# A minibinder against a bacterial DUF192 domain-containing protein

Target sequence: MARILLPLLLLLTAWSGAHAQSTGFERSALIIETADGKQHRFSVELAVTPQQQAQGLMYRERLETEAGMLFLYEPPQEIAMWMKNTVIPLDMIFVDESGAVTGVAERTIPFSTQTIESPGLARAVLELNAGTAERLNIAPGARLIHQAFR

Starting binder: MERFKIFGELDGEEQLMNIMSKETLEEYLKYHKVEIQIDEDGDKYFDLEGMRLYVEKIEVEEE

The predicted pose of the binder on its target:
Amino acid sequence: MARILLPLLLLLTAWSGAHAQSTGFERSALIIETADGKQHRFSVELAVTPQQQAQGLMYRERLETEAGMLFLYEPPQEIAMWMKNTVIPLDMIFVDESGAVTGVAERTIPFSTQTIESPGLARAVLELNAGTAERLNIAPGARLIHQAFR
Amino acid sequence: MERFKIFGELDGEEQLMNIMSKETLEEYLKYHKVEIQIDEDGDKYFDLEGMRLYVEKIEVEEE
């Protein structure tokens, strides 16, 4: 009798662990240096695995001012993204392998399933609160300083 | 030109991973050392880091 209960308990524990692992994000420090030499510090969540990238910022009702999500793509590739189930507007910053900003999509439309494409090969996409890029002058000529870039 | 939609499922809903050219998809599969498989319904997919990603050819964007 006791043997049947033990296997069932282990199965439930394993199932719960897998779900938690698939939705967690690690935080990392990021610096953006704009063309004028000013530096702006962010604390970003990293989206590295396919499941993290598919989840993204869906259902997030807010981000702190210096928060964001850094999507890392290996190998560098053309990127198509959307705002499905994303309830706050965002700025999407496209970044090449060197950490250089190659383009910005400002003030994306919440819930839109229209794709937003990188201007070329991207190593990363950085998502910040809408309006941040304009406020801080983040545009081509800026670069990201982070260990993910060469 | 041929484009391929790469998508998975989260919480019972389709989620876009990317849209790739044929060349980009081939490079991606080679980089990650995964190969296209076919499920019981005939749908093409690959598994990467515990997520099943479906591959669907989409129409040419313009003529």

All structures here are computed models, so every effect on binding is a prediction rather than a measurement.

## The binder's helix and loops

Trial 1 makes four replacements in the starting design, Y28W, Y31M, E49D and E61D, and ranks far worse. In the binder's helix, Met31 still lies against the target's Glu74 and Pro75 but lacks the hydrogen bond Tyr31 makes to Glu74. Trp28 only grazes the target's Gln77. Loop residue Asp49 trades the target's Thr49 for a backbone hydrogen bond to Gln21, while position 61 stays off the interface. The weakened helix contacts are a plausible cause.

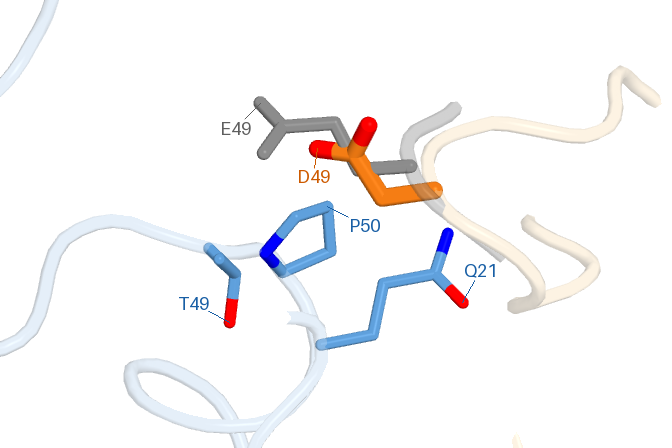
E49D near the target's Gln21, Thr49 and Pro50, with the old side chain gray, the new one orange and target residues blue. Only one of the repeated predictions is pictured each time, with dashes for its possible hydrogen bonds; the text goes by what most predictions agree on, which may be fewer bonds.

## The sheet facing the target's Pro50 and Ala54

Trial 2 pairs Q15F with L48F and underperforms the starting design in silico. On binder strand 2, Gln15 rests against the target's Met58, whereas Phe15 meets Ala54. On strand 4, Phe48 touches the target's Pro50 just as leucine does, so its extra bulk reaches no new partner.

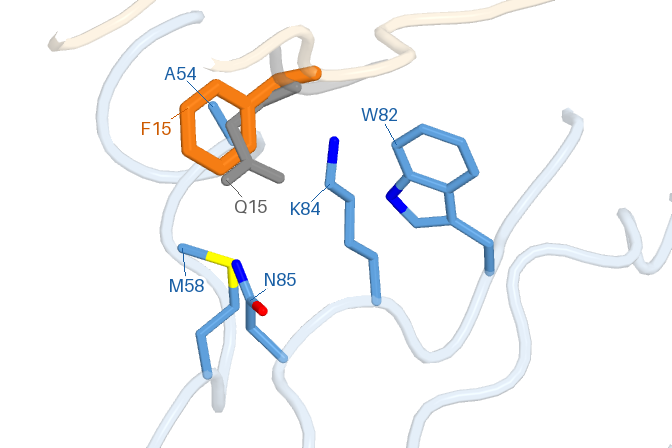
Q15F beside the target's Ala54 and Met58.

In trial 3, L10I and Q15M are expected to reduce affinity. Binder Met15 keeps the target's Met58 and also reaches Lys84. On strand 1, however, Ile10 only brushes the target's Ala54, where Leu10 sits against both Ala54 and Gln55.

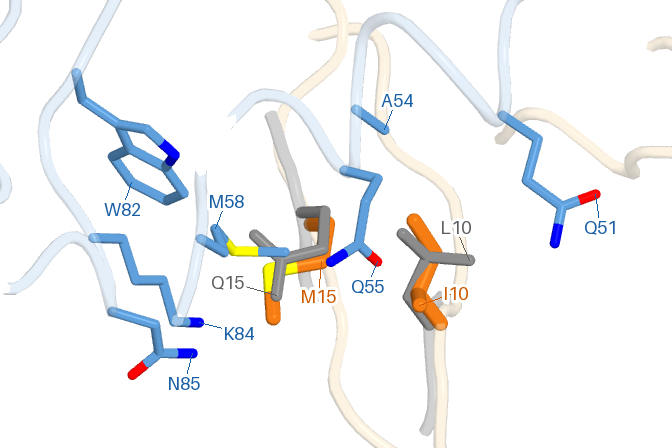
Q15M and L10I with the target's Ala54, Gln55, Met58 and Lys84.

Trial 4 combines L10I, Q15A, E49D and M51F. It ranks better, and all four carry forward in the current lead. Binder Ala15 meets the target's Ala54, and this time Ile10 holds both Ala54 and Gln55. Phe51, on strand 5, covers the same target residues as methionine (Pro50, Gln51 and Ala54) with a flatter, more rigid side chain. Asp49 keeps Pro50 but releases the target's Thr49. Elsewhere, binder Glu14 gains contact with Trp82, and Glu13 loses its hydrogen bond to Asn85. A small residue at 15 may let the sheet settle against the target's helix, though no single replacement can take the credit.

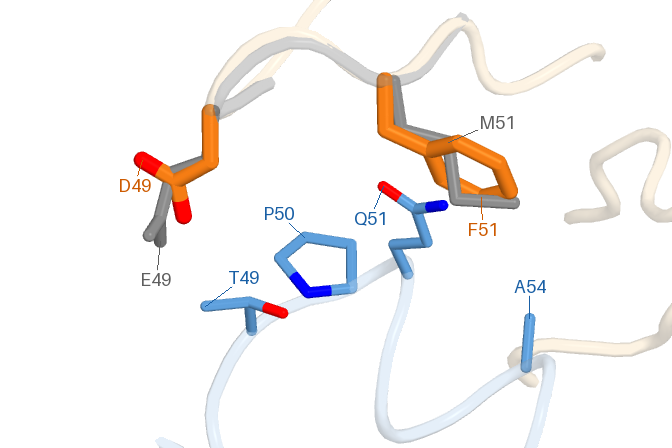
M51F and E49D near the target's Thr49, Pro50, Gln51 and Ala54, with the old binder superimposed on the new pose.

## Strand 2 and the neighboring helix

With L16M and M20Q in trial 5, the modelled interaction gets weaker. Both sit on binder strand 2: Met16 adds the target's Met81 to the existing Trp82 contact, and Gln20 forms a hydrogen bond to Gln77. Binder Glu14 loses Trp82, but otherwise the contacts do little to explain the decline.

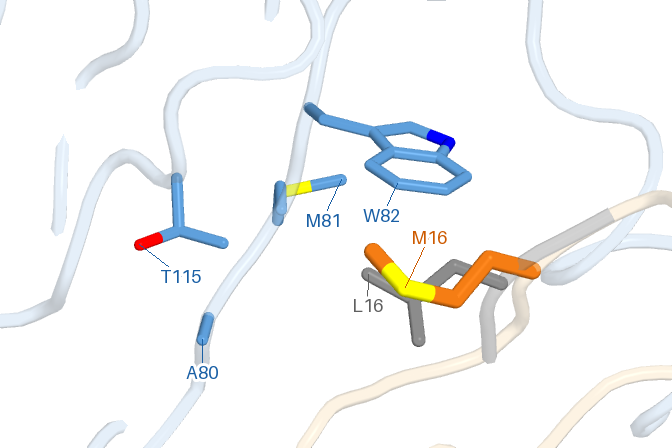
L16M beside the target's Met81 and Trp82.

Trial 6 introduces R3L, M17N, M20Q and Y31V, and ranks far worse. The complex cannot be modelled reliably, so only the old contacts offer clues. Leucine cannot reproduce binder Arg3's salt bridge to the target's Glu117, valine lacks Tyr31's hydroxyl, and asparagine is a polar substitute for the methionine against Pro50. Any of these could contribute.

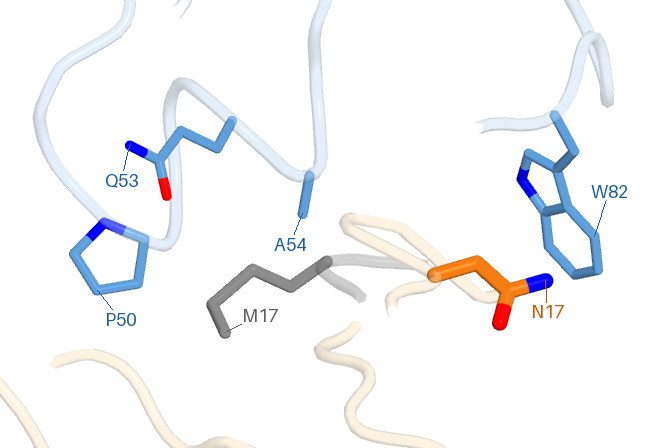
M17N near the target's Pro50, Gln53 and Ala54, with the variant superimposed on the earlier design's pose.

E14Q and Y28I, in trial 7, underperform the current lead in silico. Binder Gln14 loses the backbone hydrogen bond to the target's Lys84 and only skims Trp82. Ile28 settles against the target's Pro75, but binder Arg3 loses its salt bridge and Leu53 leaves Pro50. Such scattered changes suggest that the whole binder shifts.

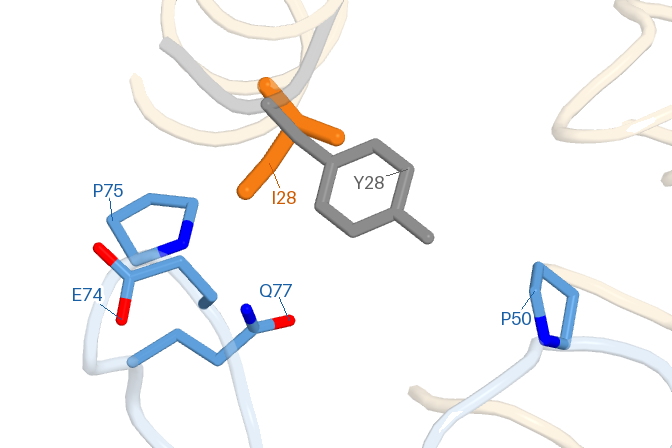
Y28I near the target's Glu74, Pro75 and Gln77.

Trial 8 tries E14T and M17E, and ranks about level with the current lead, which stays in place. Binder Thr14 preserves both the Trp82 contact and the backbone bond to the target's Lys84, so a negative charge appears unnecessary here. Glu17 touches the target's Pro50 and Gln53, suggesting that this position can tolerate a polar side chain.

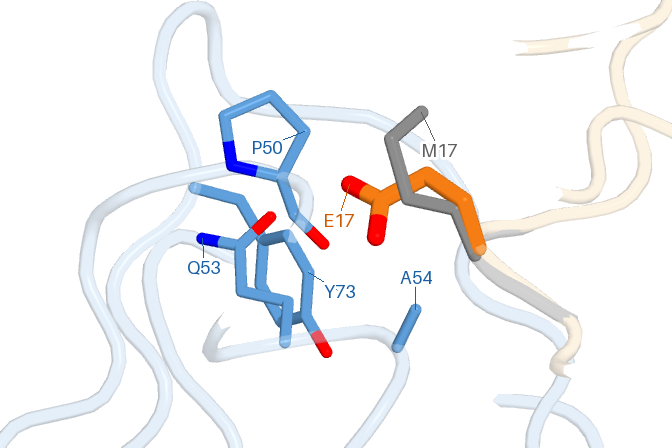
M17E near the target's Pro50 and Gln53, with the old binder superimposed on the new pose.

## Around the binder's Asn18

Trial 9 brings together E14R, N18F, F51W and L53F, and is expected to reduce affinity sharply. No dependable binding arrangement emerges. In the current lead, binder Asn18 hydrogen-bonds to the target's Gln77 and the backbone of Glu78 and Ala80, and lies against Ile79. A phenyl ring cannot make those side-chain bonds. Larger rings at binder positions 51 and 53 may also crowd the target's Pro50, and Arg14 brings a positive charge near Lys84.

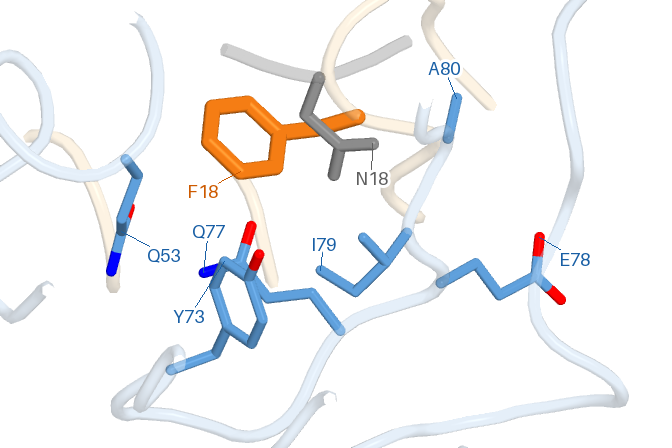
N18F beside the target's Gln77, Glu78, Ile79 and Ala80.

For trial 10, the replacements are N18Y, Y31F, Q37F and L48Y, and the modelled interaction gets much weaker. Binder Tyr18 bonds to the target's Gln53 and touches Tyr73 and Gln77, but abandons Asn18's hydrogen bonds. Phe31, lacking a hydroxyl, loses the bond to the target's Glu74. Tyr48 adds the target's Thr49, and Phe37 stays off the interface. New polar contacts from binder Arg3 and Asp11 apparently do not compensate.

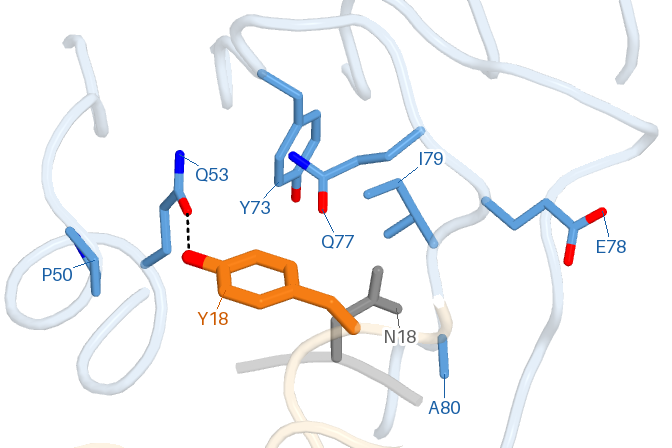
N18Y among the target's Gln53, Tyr73 and residues Gln77 to Ala80.

## Along the target's helix and toward Lys84

Trial 11, with A15L and L48A, ranks far worse than the current lead. Binder Leu15 reaches the target's Met58 as well as Ala54, but Ile10 loses both Ala54 and Gln55. Ala48 still touches the target's Pro50, while neighboring Asp49 lets go. Leucine may prop the sheet away from the helix, and alanine offers Pro50 less nonpolar surface.

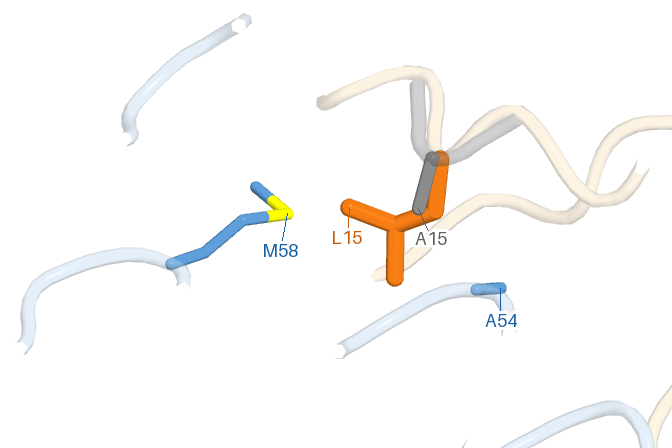
A15L against the target's Ala54 and Met58.

In trial 12, E13H and E14L underperform in silico. Binder Glu13 forms a salt bridge with the target's Lys84 in the current lead, whereas His13 merely brushes Tyr59. Leu14 loses both Trp82 and the backbone bond to Lys84. As in trial 7, a side-chain change accompanies the loss of a backbone bond, probably through movement of the strand.

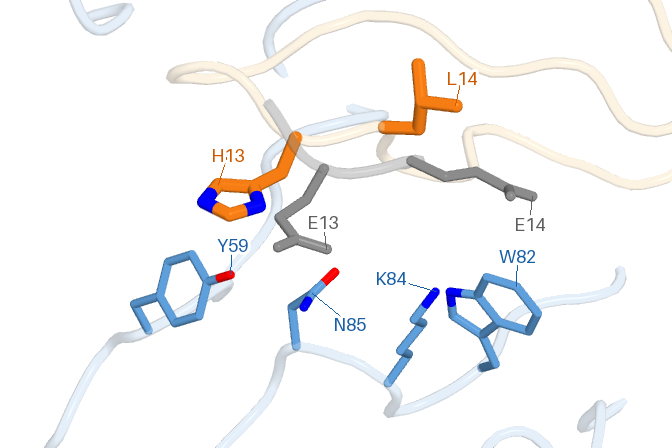
E14L and E13H near the target's Tyr59, Trp82, Lys84 and Asn85.

Trial 13 restores two starting residues through I10L and F51M, and predicted affinity falls steeply. Binder Leu10 retains the target's Ala54 and Gln55, but neither Met51 nor Ala15 now touches Ala54. Ile10, Phe51 or the two together therefore seem important to the current lead. Since L10I also appears in the weaker design of trial 3, its value may depend on its neighbors.

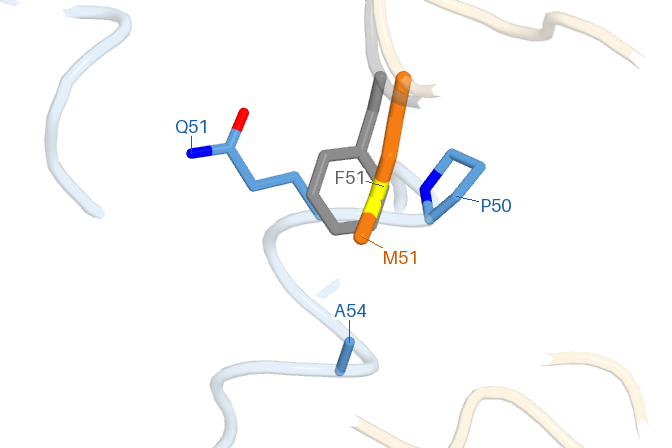
F51M over the target's Pro50, Gln51 and Ala54.

L48S and F51T make up trial 14, which ranks worse. Binder Thr51 gains a hydrogen bond to the target's Gln51 but gives up Pro50 and Ala54. Ser48 stays beside Pro50, and Ile10 loses Ala54. Small polar side chains appear to be poor substitutes for nonpolar cover on this helix.

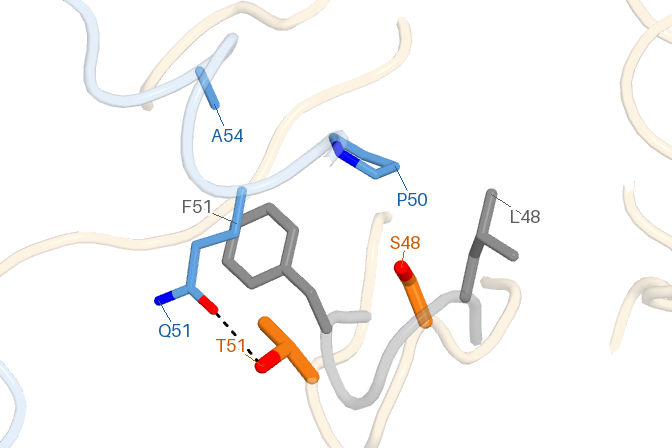
F51T and L48S beside the target's Pro50, Gln51 and Ala54.

## Across the sheet and its margins

Trial 15 applies R3Q, A15R, N18D and L53F, and underperforms by a wide margin in silico. The binder's placement is too uncertain to assign contacts. Aspartate matches the size of binder Asn18 but lacks its amide hydrogen-bond donor. Gln3 cannot form a salt bridge with the target's Glu117, and Arg15 and Phe53 add bulk facing the target's helix. Their individual effects cannot be separated.

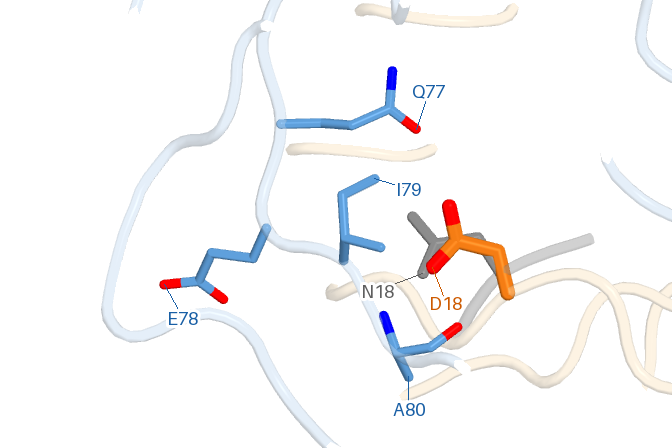
N18D near the target's Gln77 to Ala80, with the variant superimposed on the earlier design's pose.

In trial 16, M17V and E27R are expected to enhance affinity, and both join the current lead. Binder Val17 contacts the target's Ala54, where methionine contacts Pro50. Binder Ile10 also gains Met58, and Glu13 recovers its hydrogen bond to Asn85. Compact, branched valine suits a strand and may allow a closer fit. Arg27, in the binder's helix, has no consistent target partner, though an indirect contribution remains possible.

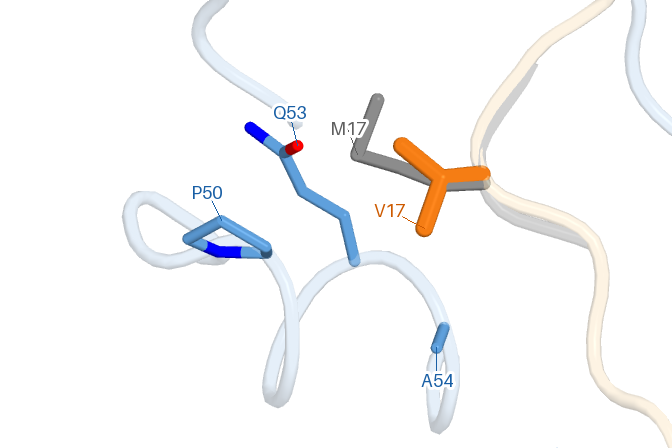
M17V near the target's Pro50, Gln53 and Ala54.

Trial 17 makes Y54F and E63Q, leaving the modelled interaction essentially unchanged, and neither is kept. Binder position 54, on strand 5, and position 63, at the chain's end, make no lasting target contact before or after. That fits the neutral result.

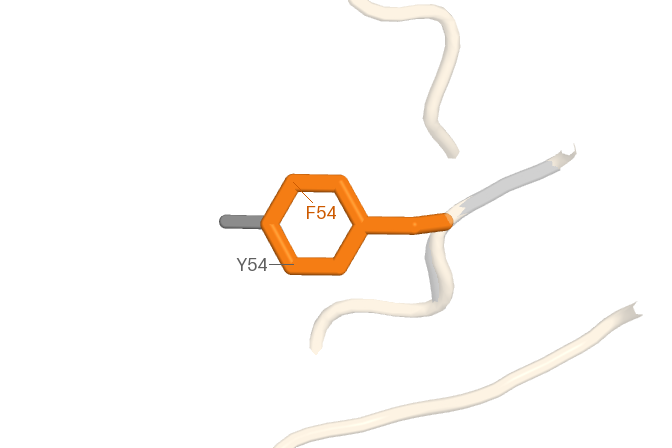
Y54F, with no target residue close enough to be drawn.

With D11E, N18R, L48F and F51Y, trial 18 ranks far worse and yields no trustworthy model of the complex. Arginine is probably too long to reproduce binder Asn18's bonds. Phe48 and Tyr51 add bulk and a hydroxyl, respectively, near the target's Pro50, while the original binder Asp11 only grazes Tyr59.

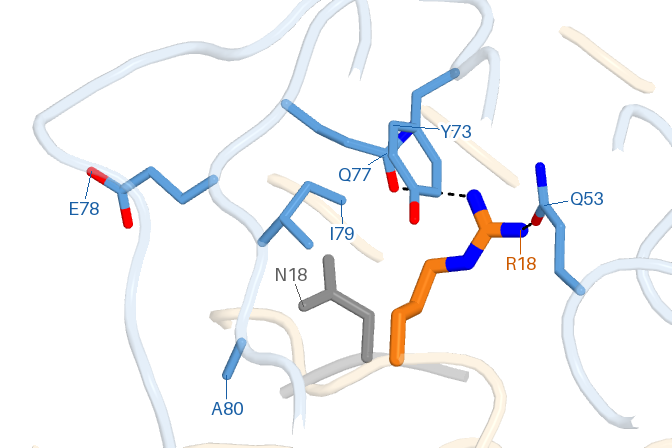
N18R near the target's Tyr73 and residues Gln77 to Ala80.

Trial 19 combines I10A, E13F, Y31R and L53A, and the modelled interaction weakens greatly. Binder Ala10 retains only the target's Gln55, and Ala53 no longer reaches Pro50. Phe13 exchanges the hydrogen bond to the target's Asn85 for contact with Tyr59. Arg31 forms a salt bridge with the target's Glu74, but this apparently cannot offset the lost packing.

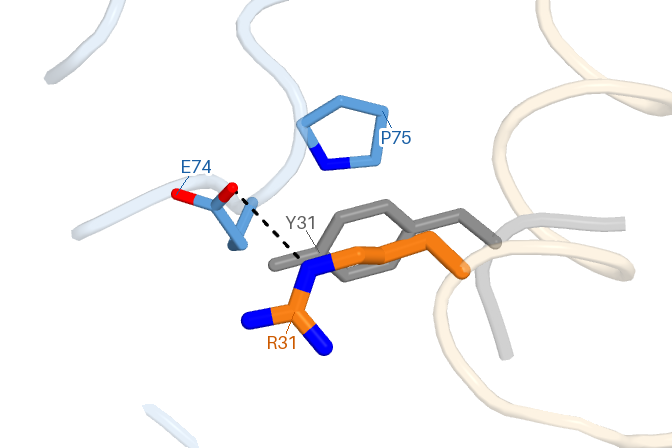
Y31R beside the target's Glu74 and Pro75.

## The complete interface

The best design overall comes from trial 16. It carries L10I, Q15A, M17V, E27R, E49D and M51F, ranks far better than the start, and has a confidently predicted interface.

Final binder: MERFKIFGEIDGEEALVNIMSKETLERYLKYHKVEIQIDEDGDKYFDLDGFRLYVEKIEVEEE

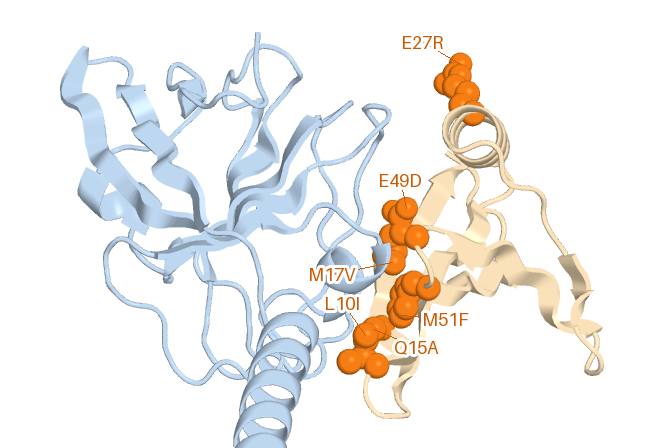
The final complex, with the target pale blue, the binder pale orange and side chains that differ from the start shown as orange spheres.

## What this target wants from a binder

The predictions favor a closely fitted nonpolar surface against the target's Pro50, Gln51, Ala54, Gln55 and Met58. The binder supplies it with Ile10 and Phe51, leucines at 48 and 53, and compact Ala15 and Val17, with Asp49 bordering Pro50. Designs that enlarge Ala15, or change the size of the side chains at 48, 51 or 53 from this set, all rank worse, although always alongside other replacements.

Along binder strand 2, the models favor the small amide of Asn18 for bonding to the target's Gln77, Glu78 and Ala80. Every design that replaces it ranks far worse. Leu16 and Ile19 provide nonpolar contact with the target's Trp82 and Ala80, respectively. Binder position 14 accepts glutamate or threonine, both of which preserve the backbone bond to Lys84, and Glu13 offers a polar partner to Asn85.

At the margins, the predictions favor binder Tyr31, with its ring against the target's Pro75 and its hydroxyl bonded to Glu74. They also retain His32 bonded to the Glu74 backbone and Arg3 paired with Glu117. Avoid sacrificing these polar contacts for added bulk, or giving up nonpolar cover of the target's helix for an isolated new hydrogen bond.